Biochemist: The target is a DUF7768 domain-containing protein: MQLYKTEANMIRVIVETPFKGATPEEQDANIEYARACAHDCIVNHQEAPFLSHLLYTQKGILDDAIQGERQLGIDAGLVWGTVAEATIVYTDRGVSQGMQYGILNAINANRPIFYRSLGHK

The starting binder is a nanobody: QVQLQESGGGLVQAGGSLRLSCAASGTVDEITAIGWYRQAPGKQREWVAGIFSDGTFTYADFVKGRFTISRDNAKNTVFLQMNSLKPEDTAVYYCNRIGVPERNEEYPWGKGTQVTVSS

Modelled complex:
Amino acid sequence: MQLYKTEANMIRVIVETPFKGATPEEQDANIEYARACAHDCIVNHQEAPFLSHLLYTQKGILDDAIQGERQLGIDAGLVWGTVAEATIVYTDRGVSQGMQYGILNAINANRPIFYRSLGHK
Amino acid sequence: QVQLQESGGGLVQAGGSLRLSCAASGTVDEITAIGWYRQAPGKQREWVAGIFSDGTFTYADFVKGRFTISRDNAKNTVFLQMNSLKPEDTAVYYCNRIGVPERNEEYPWGKGTQVTVSS
């Protein structure tokens, strides 16, 4: 059996972006922004990004409104955090309460944090 | 490029107070998440408190209500009001963006400001 090797200098990163919006339109814009941030990590920084808002919060996976499922998503994200080399915070759309929690989690785990902006690109 | 400069340290007696300042130069947009750290002789730098641009804040457990972090966005300055100081608070205090690594080229650590608490 032959295993496919990953790029030796590519690191795993937790990516913090906003998710919850005041309107469905704002929330959709946050998701599109998250996709652009993931693209930037992969293409411009050779990173393996993990964004919970592009996985766990998707319809059919976990629902914050269902009792216990919010905590399951948090726990799952924390497991990914244990193997990540860094946290990347994208600031173009502000730093939401959820992102603040992620930043504090990274501090508590001694995971370095880098701040980025996509600008108007 | 934003640079941060610490000030306000000094010598005080136990039970006294000091107010530290972290002044930012450059563009305001990069002061979104600022933290205070301290380093006593022979120890590693440890996190003290943090504040976000929306005013949300958090503290390390050892603070126990003795310190208050605040910010003045118009002056791009973050403050750490330290009350009820104890000799174990003696350290060099640094500010930087929350969570940046010990060695980093983008947001290097400043010289810090010395706080000395005598018994």
């Amino acid at each position: 059996m032959q295993l496919y090797k990953t790029e030796a200098n590519m690191i795993r990163v937790i990516v913090e972006t906003p998710f919850k919006g005041a309107t469905p339109e704002e929330q959709d814009a946050n998701i599109e922004y998250a996709r652009a941030c993931a693209h930037d990590c992969i293409v411009n920084h050779q990173e393996a990004p993990f964004l919970s808002h592009l996985l766990y919060t998707q319809k059919g996976i976990l629902d914050d409104a269902i009792q216990g499922e919010r905590q399951l998503g948090i726990d799952a994200g924390l497991v990914w955090g244990t193997v990540a080399e860094a946290t990347i915070v994208y600031t173009d759309r502000g730093v939401s309460q959820g992102m603040q929690y992620g930043i504090l989690n990274a501090i508590n785990a001694n995971r370095p944090i880098f701040y980025r902006s996509l600008g108007h690109k | 490029q934003v640079q941060l400069q610490e000030s306000g340290g000094g010598l005080v007696q136990a039970g006294g107070s000091l107010r530290l300042s972290c002044a930012a130069s450059g563009t305001v947009d990069e002061i979104t998440a600022i933290g205070w750290y301290r380093q006593a002789p022979g120890k590693q730098r440890e996190w003290v408190a943090g504040i976000f641009s929306d005013g949300t804040f958090t503290y390390a457990d050892f603070v126990k209500g003795r310190f208050t972090i605040s910010r003045d966005n118009a002056k791009n300055t973050v403050f750490l009001q330290m009350n009820s100081l104890k000799p174990e608070d003696t350290a060099v205090y640094y500010c930087n963006r929350i969570g940046v690594p010990e060695r980093n080229e983008e947001y290097p650590w400043g010289k810090g400001t010395q706080v000395t608490v005598s018994s």

Numbering is sequential along each chain, with no antibody scheme. Where do the two meet?

Structural biologist: The site spans the target's helical Q100, I103, L104, I107 and N108, its strand residues I113, F114 and Y115, and its loop residues T91, V95, R111 and P112. All structures and binding effects here are computed, not measured.

Biochemist: In the binder's CDR3, G99 shares a backbone hydrogen bond with target I113. What does G99→Y do?

Structural biologist: The predicted effect is strongly negative, and no reliable pose emerges. With the backbones so close, there may be no room for a ring.

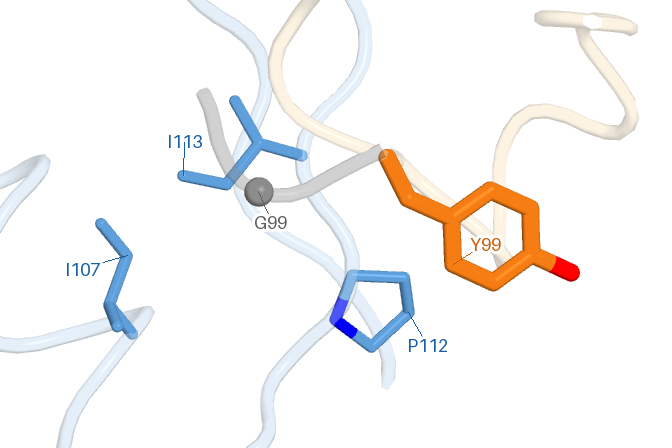
G99→Y overlaid on the earlier pose, with the old residue gray, the new one orange, and target I107, P112 and I113 blue. The close-ups each come from a single predicted structure, whose polar contacts are dashed; a bond that most other predictions lack is treated as absent in the text.

Biochemist: In CDR2, F52 rests against target V95, Q100 and I103, and T58 against L104. What about F52→M + T58→R?

Structural biologist: This mutant is predicted to be very damaging and cannot be placed with confidence. Losing the ring or putting a charge beside a leucine could each be responsible.

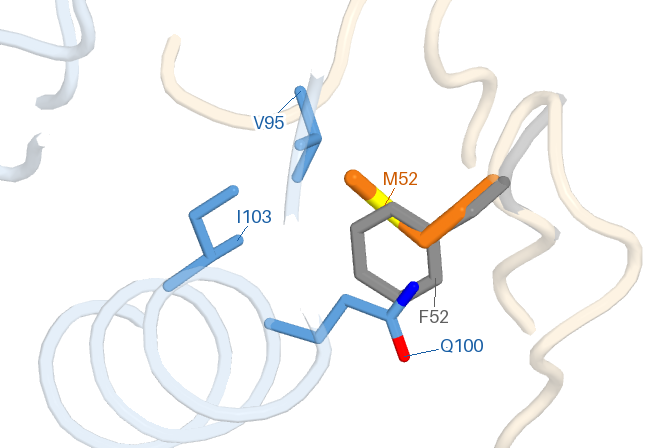
F52→M overlaid on the earlier pose, near target V95, Q100 and I103.

Biochemist: And A33→W + G99→Y, where the alanine touches target Y115 and the glycine bonds to I113?

Structural biologist: The predicted effect is strongly negative, with no settled pose. The tyrosine does that alone, so the tryptophan's part is unknown.

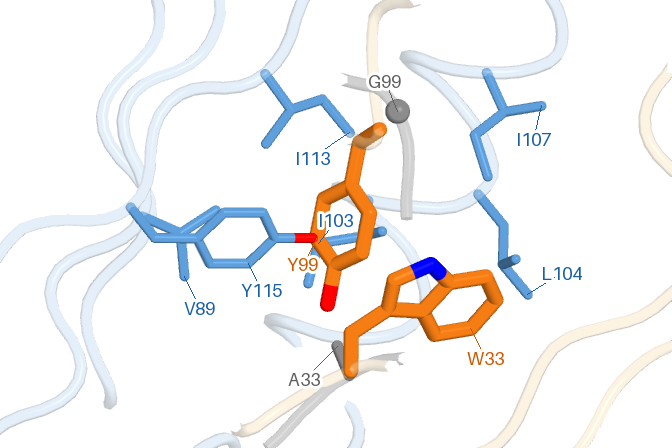
A33→W + G99→Y overlaid on the earlier pose, near target I103, I107, I113 and Y115.

Biochemist: How does G99→I fare opposite the backbone of target I113?

Structural biologist: It is predicted to be highly damaging, leaving the docking uncertain. A beta-branched side chain probably crowds the backbone pairing.

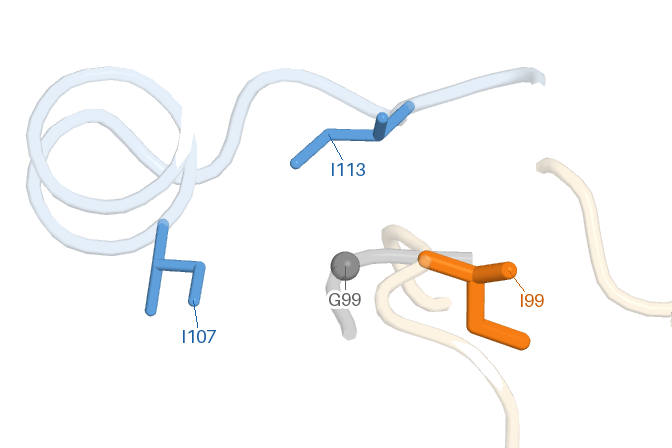
G99→I overlaid on the earlier pose, beside target I107 and I113.

Biochemist: G99→M puts an unbranched, flexible chain at that same contact. What happens?

Structural biologist: Its predicted effect is also strongly negative, without a dependable pose. Flexibility does not help, suggesting that glycine's size or backbone freedom matters.

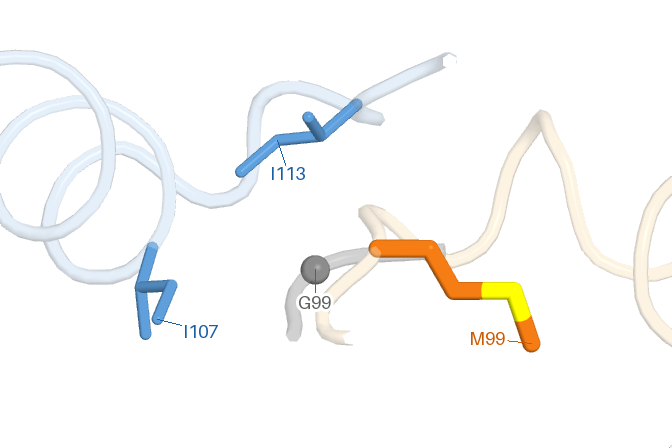
G99→M overlaid on the earlier pose, beside target I107 and I113.

Biochemist: The binder's D54 hydrogen-bonds to target Q100. What about D54→Y?

Structural biologist: That replacement is predicted to be severely damaging, and no clear binding mode remains. Tyrosine can hydrogen-bond too, but its hydroxyl probably reaches too far to stand in for the short carboxylate.

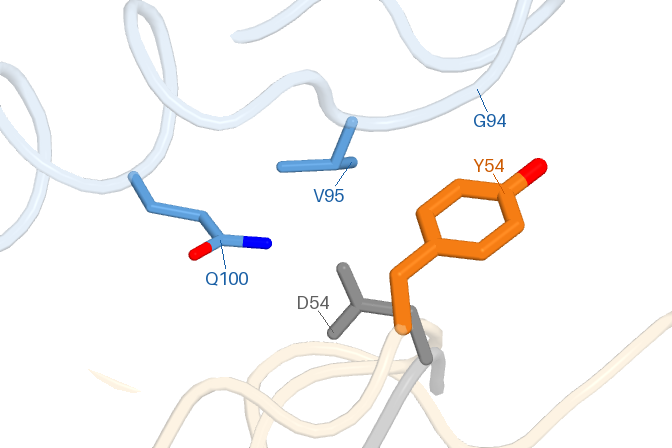
D54→Y overlaid on the earlier pose, near target G94, V95 and Q100.

Biochemist: So the start is still the incumbent, our best design so far. In its CDR1, T32 only grazes target T91. What does T32→V do?

Structural biologist: The predicted effect is positive, and this mutant becomes the incumbent. V32 packs against target T91, V95 and Y115, although binder F52 loses V95. Exchanging a hydroxyl for a methyl keeps the shape and probably suits this largely nonpolar patch.

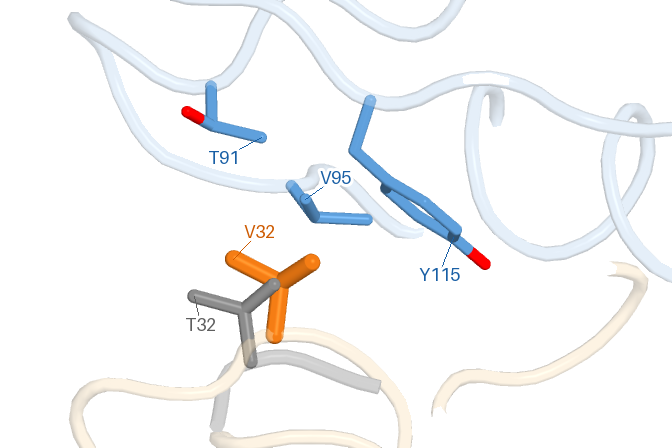
T32→V with target T91, V95 and Y115.

Biochemist: Keeping V32, what about T58→I, where threonine meets target L104?

Structural biologist: It is predicted to be damaging, so T58 stays. Isoleucine still meets L104, but the pose shifts. Binder V100 gains backbone bonds to target I113 and Y115 and contact with F114, while binder V32, R97 and I98 lose their packing against T91, Y115 and I103 respectively. The losses apparently outweigh the gains.

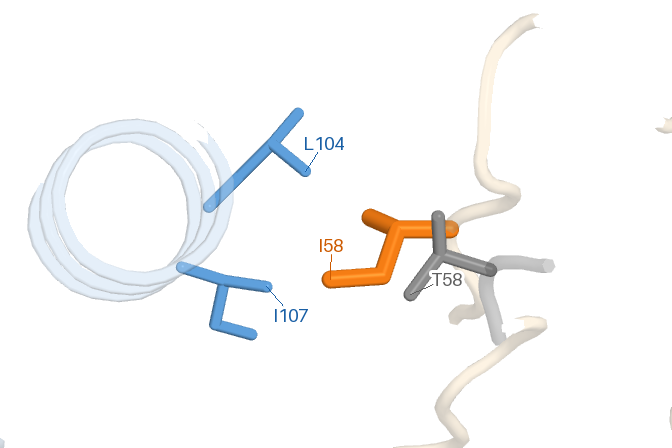
T58→I with target L104 and I107.

Biochemist: Next door in CDR2, F57 has no lasting contact with the target. How does F57→P fare?

Structural biologist: It is predicted to be advantageous and joins V32 in the incumbent. Proline makes no steady contact either, so contacts do not explain the gain. It might restrain the backbone near binder D54 and T58.

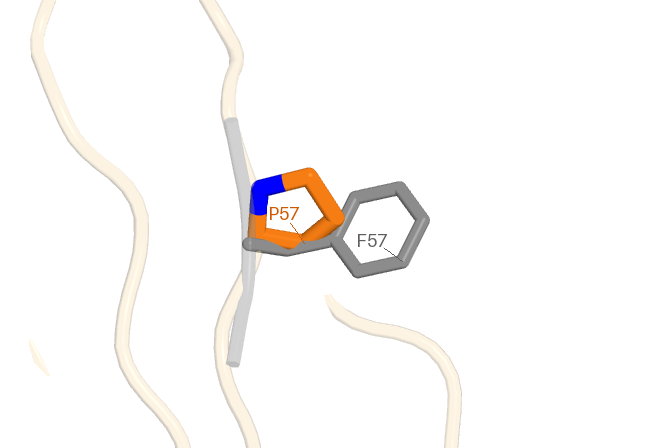
F57→P, with no target residue close enough to draw.

Biochemist: Binder F52 now lies against target Q100 and I103, and G99 still bonds to I113. What about F52→R + G99→S?

Structural biologist: The predicted effect is strongly negative, with no trustworthy pose. A charge near I103 or crowding at the strand could explain it, but the pair leaves the cause unresolved.

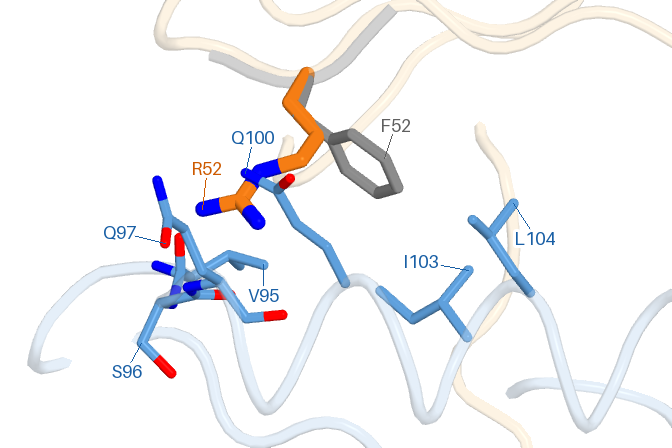
F52→R overlaid on the earlier pose, near target V95, Q100, I103 and L104.

Biochemist: And F52→W alone, at that contact with target Q100 and I103?

Structural biologist: Tryptophan is predicted to be very damaging, and the binder's placement becomes uncertain. Being aromatic is evidently not enough; the larger ring system may not fit against the helix.

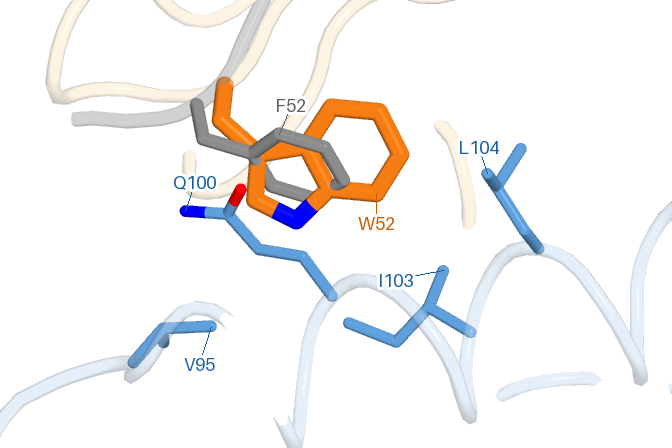
F52→W with target V95, Q100, I103 and L104.

Biochemist: Binder V32 touches target T91, V95 and Y115. Binder I98 touches I103 and I107 and makes a backbone hydrogen bond to Y115. What does V32→P + I98→L do?

Structural biologist: Together their predicted effect is positive, giving an incumbent with P32, P57 and L98. Leucine keeps isoleucine's partners, while P32 keeps T91 and Y115 but loses V95. The contacts offer no clear explanation. A stiffer CDR1 or a better-fitting leucine could contribute, and this mutant cannot separate them.

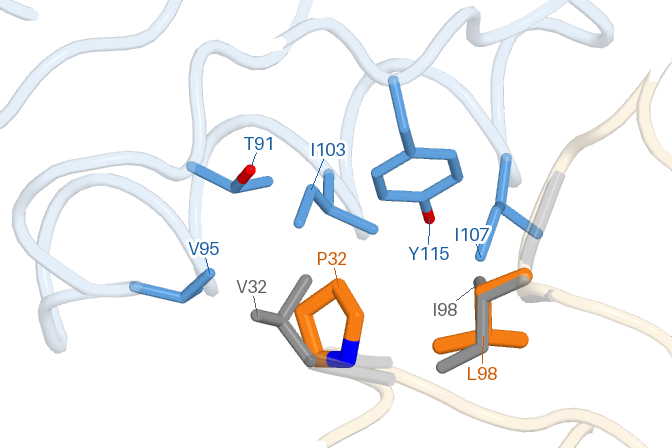
V32→P + I98→L with target T91, V95, I103, I107 and Y115.

Biochemist: In CDR3, P101 sits against target P112 and F114. What about P101→V?

Structural biologist: That is predicted to be damaging. Valine retains only P112, and binder F52 and V100 lose contacts with target L104 and Y115 respectively. Proline's ring probably both supplies packing and shapes the loop.

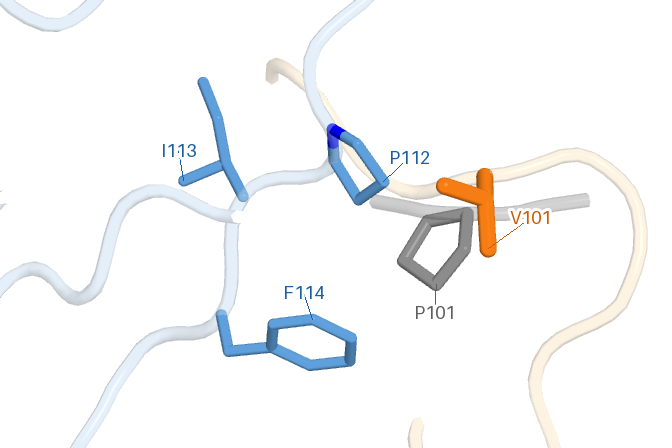
P101→V with target P112, I113 and F114.

Biochemist: P101→G + Y107→E replaces the same proline and the binder's Y107, which just brushes target Y115. What follows?

Structural biologist: The predicted effect is negative. Glycine hardly reaches target P112, glutamate finds no stable partner, and binder V100 loses Y115. That fits a structural role for proline, though the glutamate may contribute.

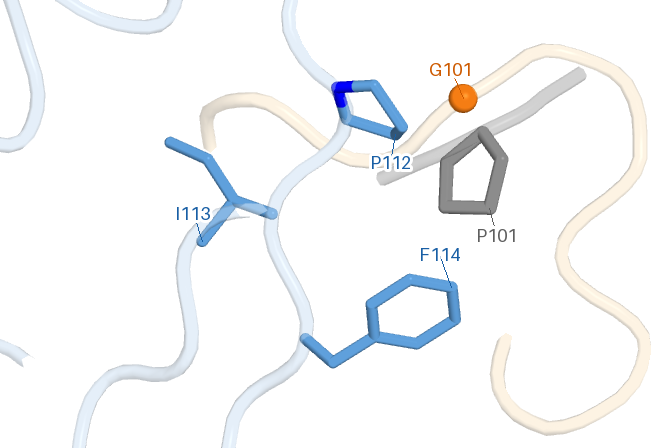
P101→G with target P112, I113 and F114.

Biochemist: Binder L98 contacts target I103 and I107, with its backbone bond to Y115. What if L98→I restores the starting residue?

Structural biologist: The reversal is predicted to be damaging. Isoleucine keeps I107 and the bond but loses I103, and the pose moves. Binder W47 gains target L104, and V100 gains F114 and a backbone bond to I113, but binder P32, F52 and R97 lose T91, L104 and Y115 respectively. This isolates a benefit of leucine alongside P32, perhaps because branching farther from the backbone fits the helix better.

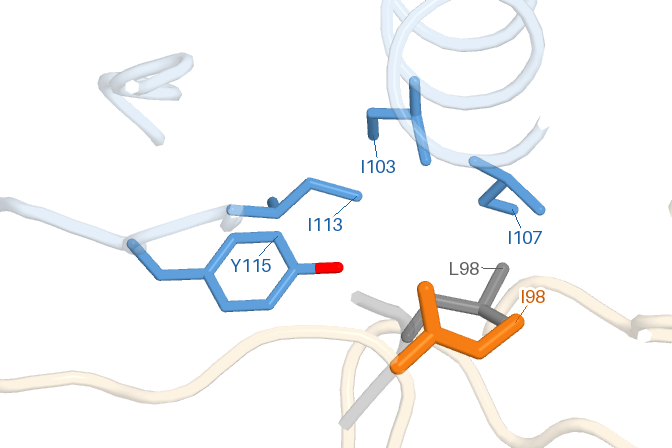
L98→I with target I103, I107, I113 and Y115.

Biochemist: The incumbent's F52 covers target Q100, I103 and L104. How does F52→L fare?

Structural biologist: Its predicted effect is strongly negative, and no convincing pose appears. Since both leucine and tryptophan fare badly, this surface seems to need phenylalanine's particular size and flatness.

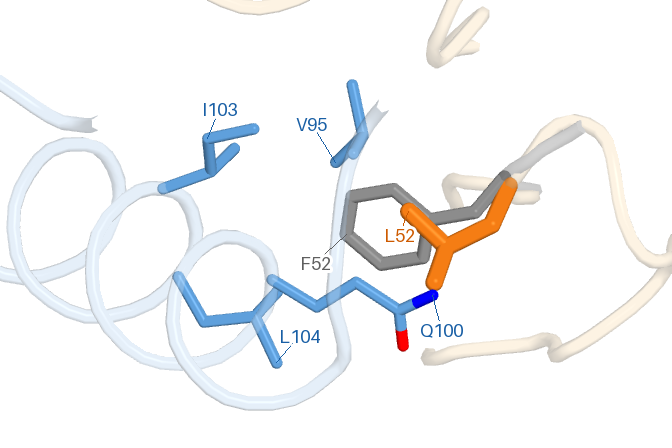
F52→L overlaid on the earlier pose, near target V95, Q100, I103 and L104.

Biochemist: Which design ranks highest overall?

Structural biologist: The one carrying T32→P + F57→P + I98→L. Against the start, the predicted effect is strongly positive, and the interface is modelled with confidence. Its sequence is: QVQLQESGGGLVQAGGSLRLSCAASGTVDEIPAIGWYRQAPGKQREWVAGIFSDGTPTYADFVKGRFTISRDNAKNTVFLQMNSLKPEDTAVYYCNRLGVPERNEEYPWGKGTQVTVSS

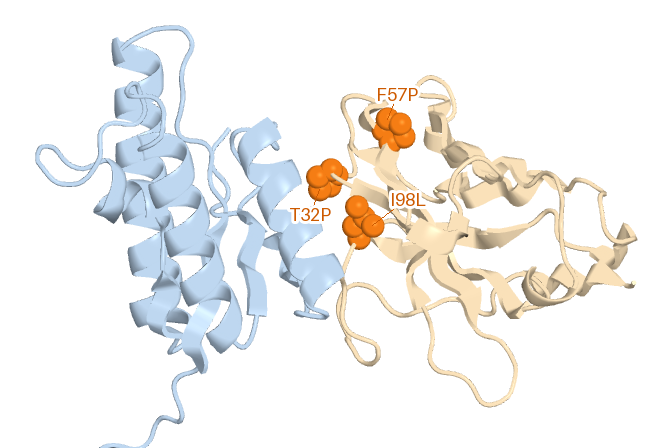
The final complex, with the target pale blue, the binder pale orange, and side chains that differ from the start as orange spheres.

Biochemist: What does this target want from a binder?

Structural biologist: Along the target's strand, the predictions favor a close-fitting CDR3: G99 bonded to the backbone of I113, R97 and V100 against Y115, and P101 against F114 and neighboring P112. Binder L98 bridges strand and helix, bonding to Y115 while covering I103 and I107.

On the helix, they favor binder F52 across Q100, I103 and L104, the short polar D54 bonded to Q100, and T58 against L104. Framework W47 meets target I107, though no mutant tests it. At binder position 32 they favor a compact nonpolar residue facing T91 and Y115, and at 57 a proline, despite its lack of steady contact.

They disfavor bulky side chains at binder position 99, tryptophan or leucine at 52, tyrosine at 54, and giving up the proline at 101. They also disfavor isoleucine at 58 or 98, where extra bonding to the strand comes with a shifted pose and lost packing elsewhere.